# Nanobody substitutions at the interface with an aldehyde-activating protein

The target, an aldehyde-activating protein from Gammaproteobacteria: MKGECLCGNVKFEIEEEIRNFYQCHCSLCRKVTGAAANAATFVQGTAFRWVSGESGIKSYKKPSGFRSDFCSECGSPVPNSLRDSGMVWIPAGLLDEAVASRISVHLHTKSAAPWELESAECVRLDGGPDSLESLNKLL

The starting nanobody: QWQLVESGGGLVQAGGSLRLSCTASGFSIEDMLMGWYRQTAGNEREWVAFIFGNVFIFYADSVKGRFTISRDNAKNTVYLQMNSLKPEDTAVYYCAAFDVMTGARSWGQGTPVTVSS

Computed backbone of the complex, before any changes:
Amino acid sequence: MKGECLCGNVKFEIEEEIRNFYQCHCSLCRKVTGAAANAATFVQGTAFRWVSGESGIKSYKKPSGFRSDFCSECGSPVPNSLRDSGMVWIPAGLLDEAVASRISVHLHTKSAAPWELESAECVRLDGGPDSLESLNKLL
Amino acid sequence: QWQLVESGGGLVQAGGSLRLSCTASGFSIEDMLMGWYRQTAGNEREWVAFIFGNVFIFYADSVKGRFTISRDNAKNTVYLQMNSLKPEDTAVYYCAAFDVMTGARSWGQGTPVTVSS
């Protein structure tokens, strides 16, 4: 399985089957992604390799030990080694394909943003709206 | 004051079995990456097994098919069932907890396992 950041500078390969993802709803995960949750998985370090662009990765680390690695060009969160664990953390959104993969676990749901909940009036579109005006009528 | 306490180590004959336990206090294991490591004299600790949730389970190649990691959230305890033990499995076994969201980690004090021929 292959993955890459938004700009394609950071590329990696995974030589094991990925079947499951988790979503973490904690405030750190929401802030690092700018989204409602952070979807990710773990792989063994022996199944992971960098293809290119590792030198272009920057890190942000909090005193607590929280670490976010990201592409210096596009800002995409990228895989990072969970040191001392033998595992590599994989952001789900960078994977080119994830056959039979699904979200199996939700973490920190008590910390979920209140706006994450869908209203009873939630509209579902298969693609984009017909126009910006039609989207504005739904907002 | 996160604490992990291992138990279940001891002396066992080659081909035998042991079950290690690791009980956490001060935090819940439910949201943690829980793992077992082992260390022989003069060497670095090596990874043995990890569990996260009920579907993220990983083993080192040297123990696949012989060891099983499991957990009981109600008892706040992680287990390592070690079957078909070999003299090469002789080590001090450590339990570890890793919070992937905060980066916090905790180690147990270790439980020695000796496998004699």
């Amino acid at each position: 399985m292959k993955g890459e950041c938004l700009c394609g500078n950071v590329k990696f390969e995974i030589e094991e089957e990925i079947r499951n993802f988790y979503q973490c709803h904690c405030s750190l995960c929401r802030k690092v992604t700018g989204a409602a949750a952070n979807a990710a998985t773990f792989v063994q370090g022996t199944a992971f390799r960098w293809v290119s662009g590792e030198s272009g990765i920057k890190s942000y680390k909090k005193p607590s030990g929280f670490r976010s690695d990201f592409c210096s060009e596009c800002g995409s969160p990228v895989p990072n080694s969970l040191r001392d664990s033998g595992m590599v953390w994989i952001p789900a959104g960078l994977l080119d394909e994830a056959v039979a993969s699904r979200i199996s676990v939700h973490l920190h749901t008590k910390s979920a943003a209140p706006w994450e909940l869908e209203s009873a009036e939630c509209v579902r579109l298969d693609g984009g709206p017909d126009s910006l005006e039609s989207l504005n009528k739904l907002l | 004051q996160w604490q992990l306490v291992e138990s279940g180590g001891g002396l066992v004959q080659a081909g035998g079995s042991l079950r290690l336990s690791c009980t956490a206090s001060g935090f819940s294991i439910e949201d943690m990456l829980m793992g077992w490591y082992r260390q022989t004299a003069g060497n670095e600790r090596e990874w043995v097994a990890f569990i996260f949730g009920n579907v993220f389970i990983f083993y080192a190649d040297s123990v696949k098919g012989r060891f099983t990691i499991s957990r009981d959230n109600a008892k706040n305890t992680v287990y390592l069932q070690m079957n078909s033990l070999k003299p090469e499995d002789t080590a001090v076994y450590y339990c570890a907890a890793f919070d992937v969201m905060t980066g916090a980690r905790s180690w147990g004090q270790g439980t020695p396992v000796t496998v004699s021929s």

The site combines strands bearing target Tyr22, Phe42, Met87 and Leu107 with a loop from Leu82 to Ser85 and a cysteine-rich patch around Cys26. The binder's CDR2 lies against the strands, CDR3 reaches the loop and the cysteines, and framework residues Tyr37 and Trp47 also contribute. Numbering is sequential along each chain and follows no antibody scheme.

All structures and binding outcomes here are a model's predictions, and none has been measured. Each mutant is built on, and compared with, the best design so far, called the incumbent.

## F58W/M101V

In CDR2, Phe58 rests on target Phe42 and Met87, while Met101 in CDR3 touches target Cys24, Cys26 and Cys29. Replacing both is predicted to improve binding, and this mutant becomes the incumbent.

Trp58 keeps the old partners and adds a hydrogen bond to target Glu16, which an indole can donate and a phenyl ring cannot. Val101 sits against target Cys26, Leu28 and Phe66, and binder Tyr37 loses its bond to the target's Asp84 backbone. Because the substitutions arrive together, neither can take sole credit.

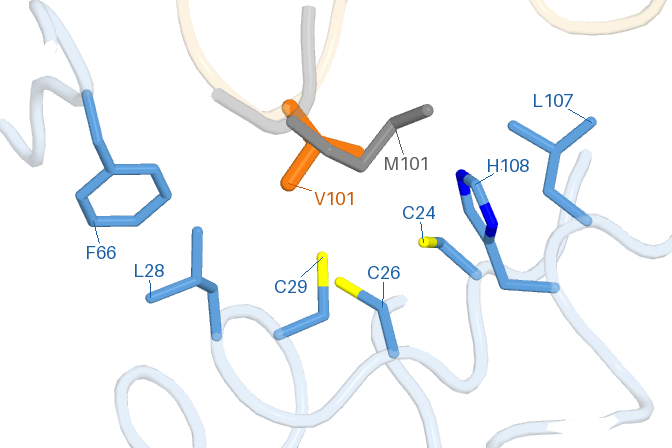
M101V, with the old side chain gray, the new one orange, and target residues including Cys24, Cys26, Leu28, Cys29 and Phe66 blue. The close-ups each come from a single predicted structure, whose polar contacts are dashed; a bond that most other predictions lack is treated as absent in the text.

## D31N

Asp31 in CDR1 lies against target Leu107. Its neutral counterpart leaves predicted binding about the same, so the incumbent stays. Asn31 touches the same leucine, suggesting that the charge matters little here.

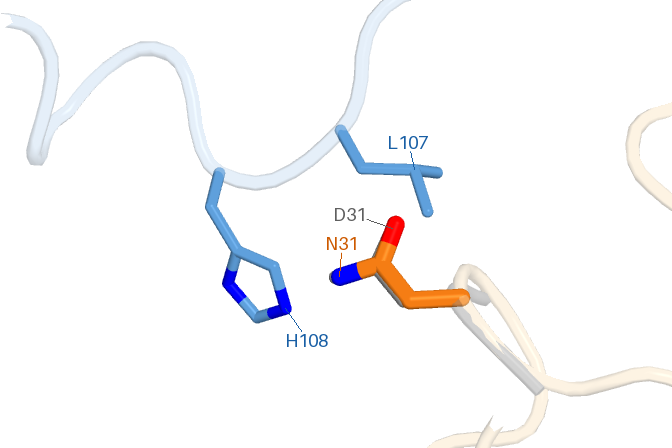
D31N beside target Leu107 and His108.

## F56Y

Phe56 in CDR2 covers target Asn20, Phe21, Tyr22 and Val105. Adding a hydroxyl to its ring is computed to be unfavorable, and the substitution is dropped.

Tyr56 hydrogen-bonds to the backbone of target Asn20, Phe21 and Tyr22, but no longer packs against Tyr22. The new bonds may fail to repay the cost of stripping water from the hydroxyl.

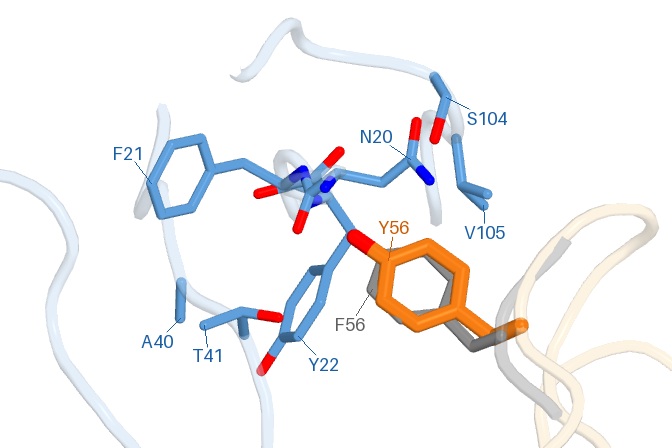
F56Y with target Asn20, Phe21, Tyr22 and Val105.

## F56M

The same Phe56, on target Asn20, Phe21, Tyr22 and Val105, now becomes methionine. This mutant is more likely to bind, by the model, and takes over as incumbent.

Met56 retains those partners and also reaches target Thr41, although binder Val55 leaves target Asn20. A flexible, nonpolar chain probably follows this strand surface better than either rigid ring.

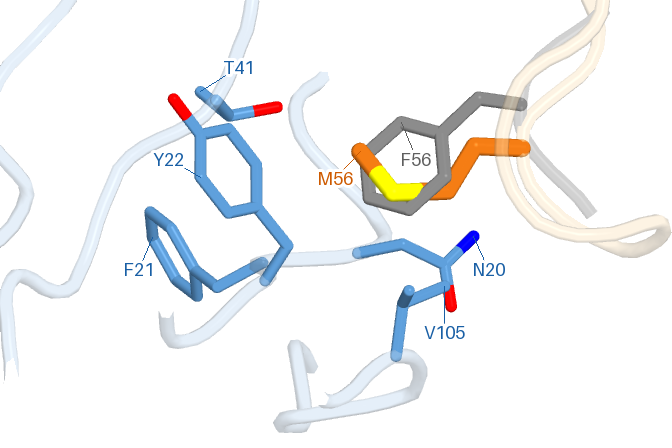
F56M among target Asn20, Phe21, Tyr22, Thr41 and Val105.

## G103Y

Gly103 in CDR3 uses its backbone to hydrogen-bond to target Arg83. Tyrosine here is computed to be roughly neutral and is not kept.

The backbone bond survives, while Tyr103 contacts target Arg67, Leu82 and Arg83 and hydrogen-bonds to Asn80. However, binder Arg105 now lies near target Arg83, and repulsion between them may offset the gains.

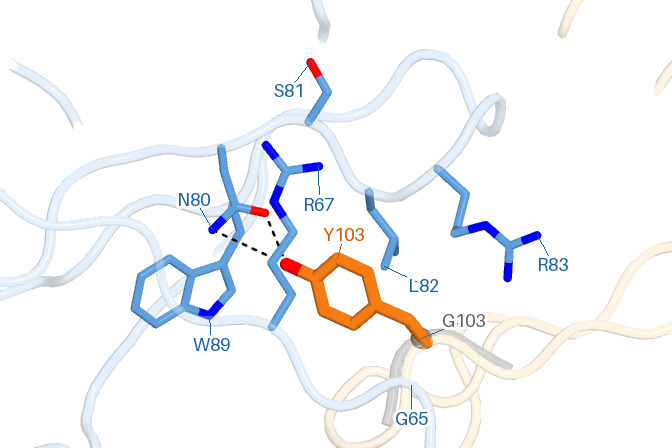
G103Y near target Arg67, Asn80, Leu82 and Arg83.

## V101I

Val101 in CDR3 meets target Cys26, Leu28 and Phe66. Lengthening it to isoleucine has little predicted effect, so valine remains. Ile101 picks up target Cys24 and gives up Phe66, which looks like an even trade.

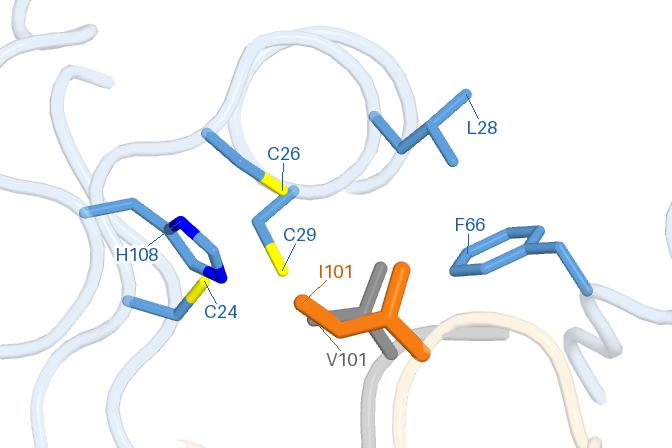
V101I with target Cys24, Cys26, Leu28 and Phe66.

## A104G

Ala104 in CDR3 has no consistent contact with the target. Without its methyl group, the binder is about as likely to bind, by the model, and the incumbent stands. Gly104 finds no regular partner either, as expected for a position outside the interface.

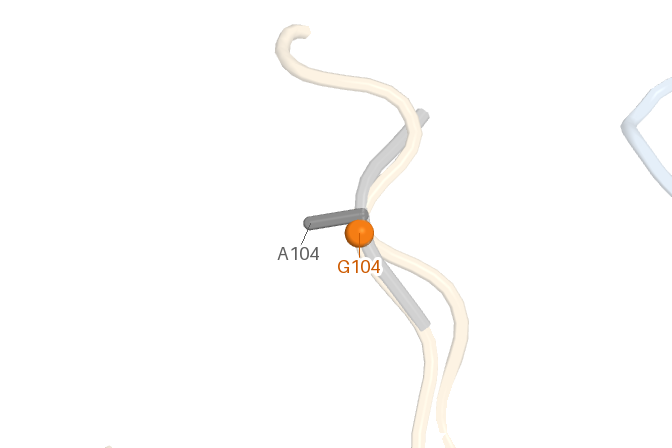
A104G, with no target residue close enough to draw.

## L33N

Leu33 in CDR1 only grazes target Leu82 and Met87. Asparagine in its place is predicted to impair binding severely and is rejected.

Asn33 brushes target Phe42 and Leu82, and nearby contacts shift, with binder Phe50 leaving target Ser85 and meeting Phe42. These changes do not explain so large a drop. Leucine may support the surrounding binder side chains in a way that a polar amide cannot.

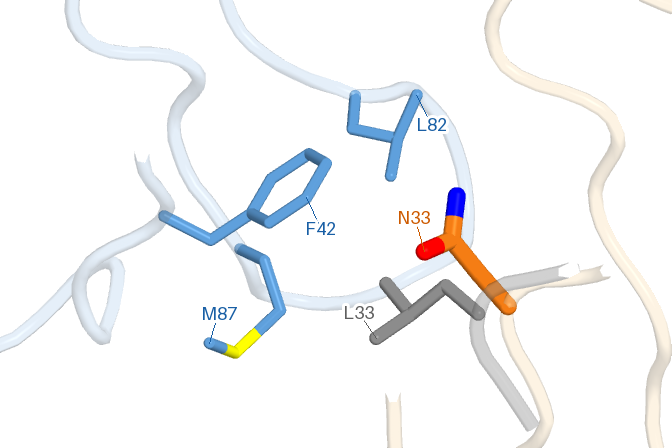
L33N near target Phe42, Leu82 and Met87.

## W58R

Trp58 in CDR2 hydrogen-bonds to target Glu16 and lies on Phe42 and Met87. With arginine there, the mutant is less likely to bind, by the model, so tryptophan stays.

Arg58 forms a salt bridge with target Glu16 but loses the hydrophobic packing. The charge pair apparently cannot make up for the ring.

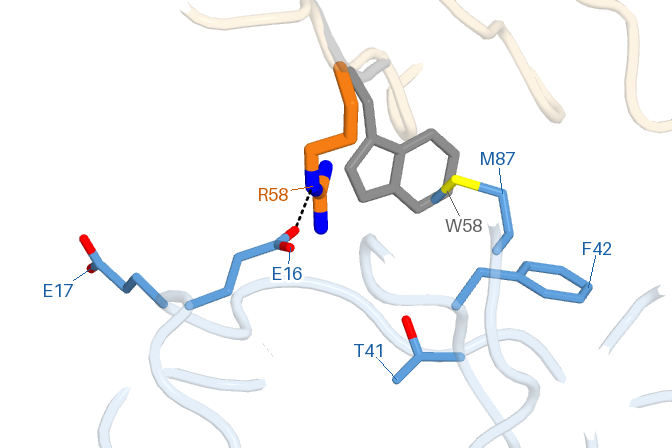
W58R with target Glu16, Phe42 and Met87.

## W58V

Valine next replaces Trp58, the partner of target Glu16, Phe42 and Met87. The substitution is computed to be strongly unfavorable and is discarded.

Val58 makes no lasting contact with the target. It is probably too short to span the gap, and packing gained by binder Leu33, Val100 and Val101 does not compensate.

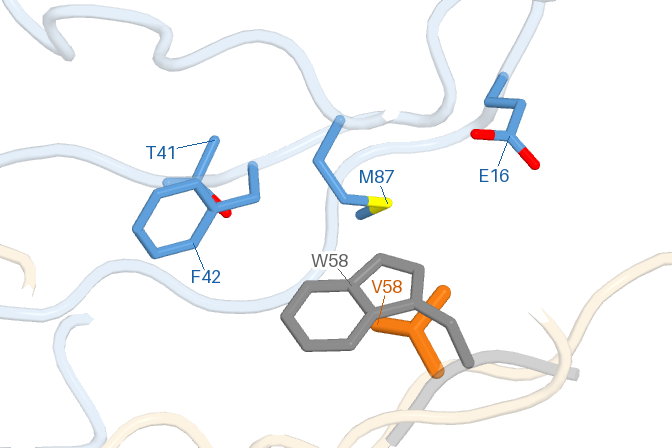
W58V alongside target Glu16, Thr41, Phe42 and Met87.

## G53A

Gly53 in CDR2 is just within reach of target Val105. Adding a methyl group leaves predicted binding essentially unchanged, and glycine is retained. Ala53 settles against Val105, but binder Met56 loses target Tyr22 and Val105, so one contact may come at the expense of others.

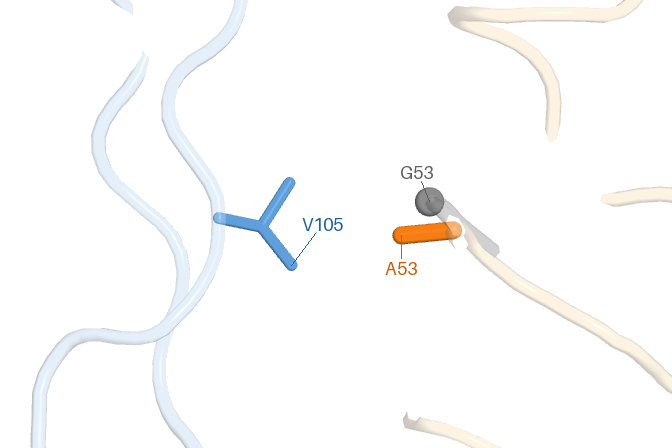
G53A beside target Val105.

## T102V

Thr102 in CDR3 shares a main-chain hydrogen bond with target Phe66. Valine, similar in shape but nonpolar, is computed to be about neutral and is not adopted.

Val102 only skims target Leu28, Ser64, Gly65, Phe66 and Arg83. The hydrogen bond disappears at little cost, which suggests it contributes little.

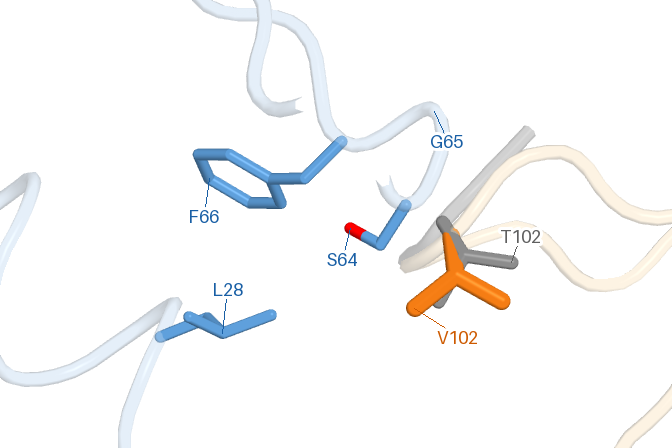
T102V near target Leu28, Ser64, Gly65 and Phe66.

## F52L

Phe52 in CDR2 presses against target Tyr22 and Leu107. Changing it to leucine is predicted to improve binding, giving a new incumbent.

Leu52 holds the same partners. Elsewhere, binder Asp31 gains contact with target Leu107 and a hydrogen bond to the His108 backbone, while binder Val101 reaches target Cys29. The smaller side chain may let the neighboring loops sit closer.

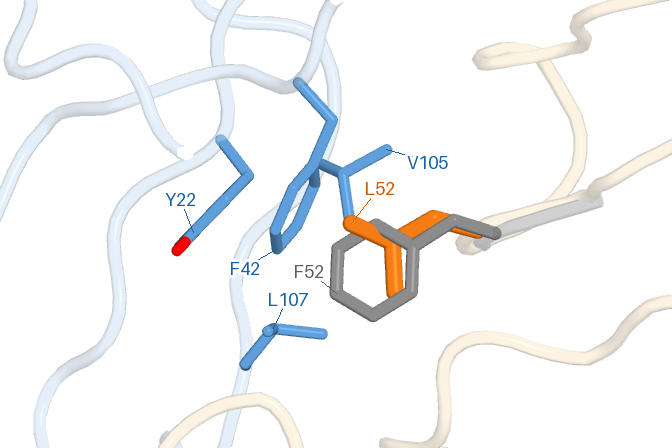
F52L among target Tyr22, Phe42, Val105 and Leu107.

## G103Q

Gly103, whose backbone bonds to target Arg83, becomes glutamine. Predicted binding hardly moves, and the incumbent is unchanged.

Gln103 leans on target Leu82 but lacks the Arg83 bond, and binder Val101 loses target Cys29. As with tyrosine, there seems to be room for a side chain but no net benefit.

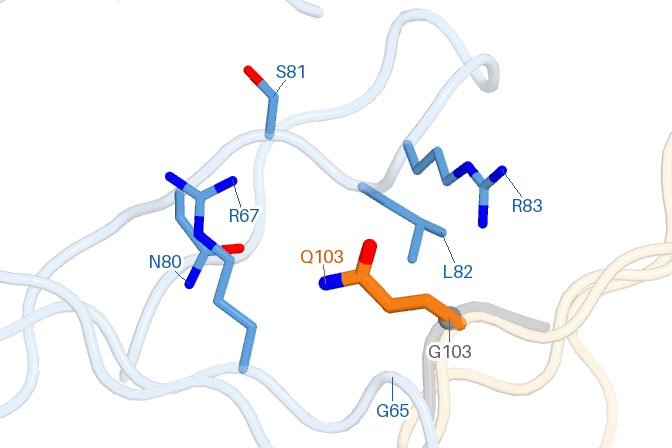
G103Q with target Asn80, Leu82 and Arg83.

## T102R

In the current incumbent, the backbone of Thr102 bonds to target Arg83. An arginine mutant is about equally likely to bind, by the model, and is set aside.

Arg102 makes only glancing contact with target Leu28, Ser64, Gly65 and Phe66. Its long, charged chain can probably stay largely in solvent.

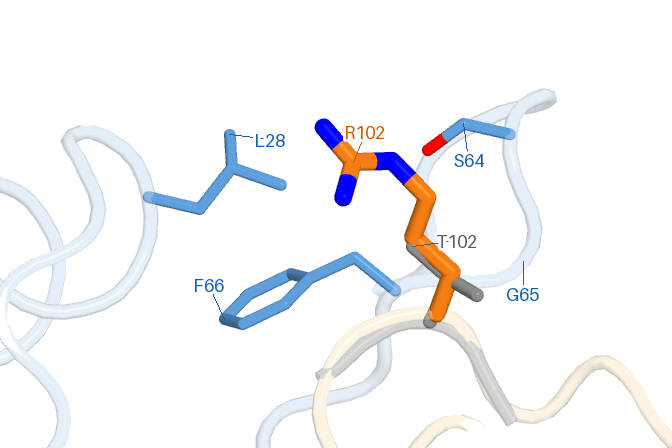
T102R beside target Leu28, Ser64, Gly65 and Phe66.

## T102N

Thr102, with its backbone bond to target Arg83, is next exchanged for asparagine. The computed effect is again negligible, so threonine stays.

Asn102 touches and hydrogen-bonds to target Ser64 instead, while binder Val101 loses target Cys29. This position appears able to swap local contacts with little consequence.

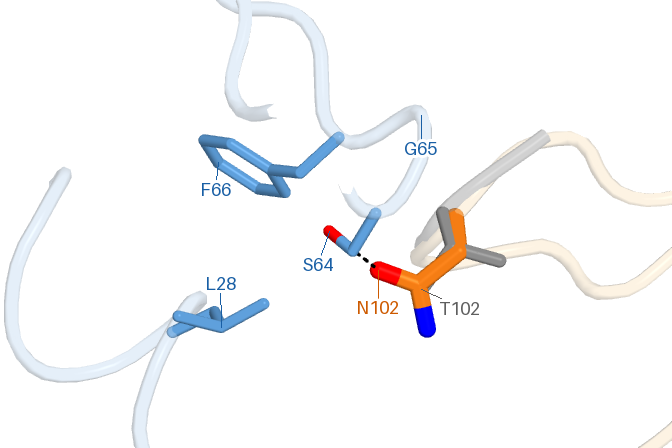
T102N with target Ser64 and nearby Leu28, Gly65 and Phe66.

## F98I

Phe98 in CDR3 rests on target Leu82 and Ser85. Isoleucine is predicted neither to improve nor to impair binding appreciably, and is not carried forward.

Ile98 keeps only Leu82. Binder Tyr37 moves its hydrogen bond from the backbone of target Ser85 to that of Asp84, and binder Arg105 trades its salt bridge with target Asp84 for a bond to the Arg83 backbone. This target loop seems to accept alternative arrangements.

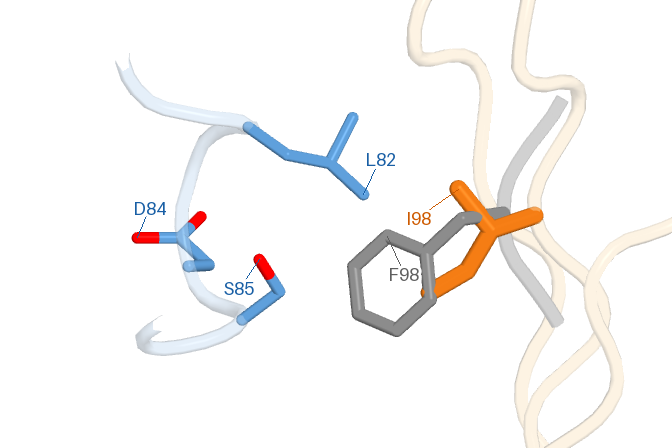
F98I near target Leu82, Asp84 and Ser85.

## W58L

Trp58 now bonds to the backbone of target Phe42 while lying against Phe42 and Met87. Leucine makes the mutant far less likely to bind, by the model, and is rejected.

Leu58 retains only Met87. Taken with the arginine and valine results, this suggests that the position needs a broad side chain that reaches target Phe42, and that hydrophobicity alone is insufficient.

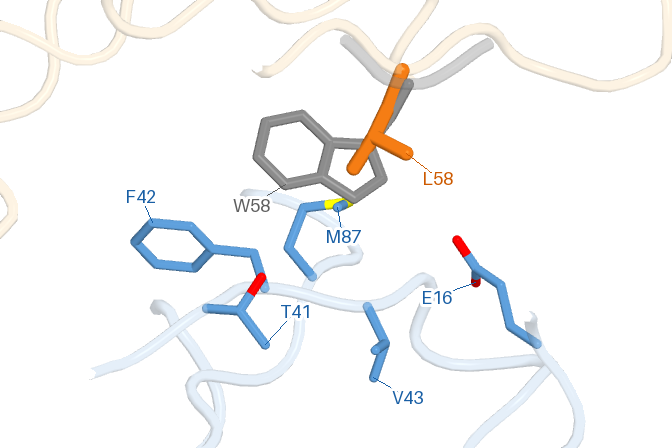
W58L with target Glu16, Phe42 and Met87.

## What this target wants from a binder

The best design carries F52L/F56M/W58 in CDR2 and Val101 in CDR3, or F52L/F56M/F58W/M101V relative to the start. It is predicted to bind far better than the starting nanobody, with moderate confidence in the modelled interface.

Its sequence: QWQLVESGGGLVQAGGSLRLSCTASGFSIEDMLMGWYRQTAGNEREWVAFILGNVMIWYADSVKGRFTISRDNAKNTVYLQMNSLKPEDTAVYYCAAFDVVTGARSWGQGTPVTVSS

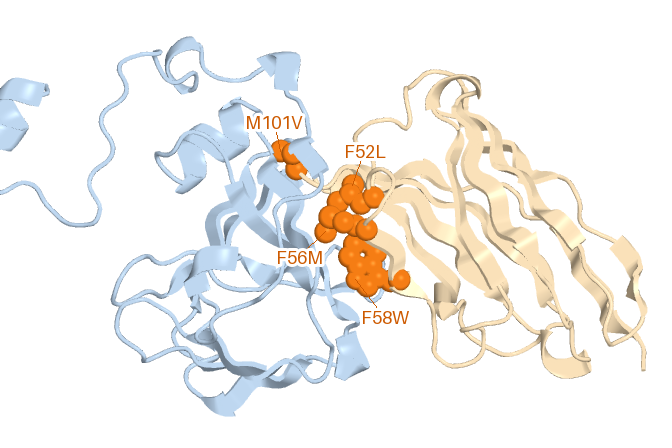
The final complex, with the target pale blue, the binder pale orange, and side chains that differ from the start as orange spheres.

The predictions favor a closely fitted, hydrophobic CDR2 over the target's strands. Binder position 58 is best served by tryptophan, which covers target Phe42 and Met87 and donates a hydrogen bond, although its advantage over phenylalanine is never tested alone. Position 56 favors flexible methionine along target Asn20 to Tyr22, and position 52 favors leucine over phenylalanine against target Tyr22 and Leu107. In CDR1, Leu33 is worth keeping despite its modest direct contact.

CDR3 is more permissive in the model. Valine and isoleucine serve about equally at binder position 101, beside the target's cysteines, and the substitutions tried at 98, 102, 103 and 104 change little. Binder Tyr37, Phe50 and Arg105 engage the target's Asp84 and Ser85 region, but are never varied.

The predictions argue against valine, leucine or arginine at binder position 58, asparagine at 33 and tyrosine at 56. On these strands, they disfavor giving up nonpolar packing in exchange for a new hydrogen bond or salt bridge.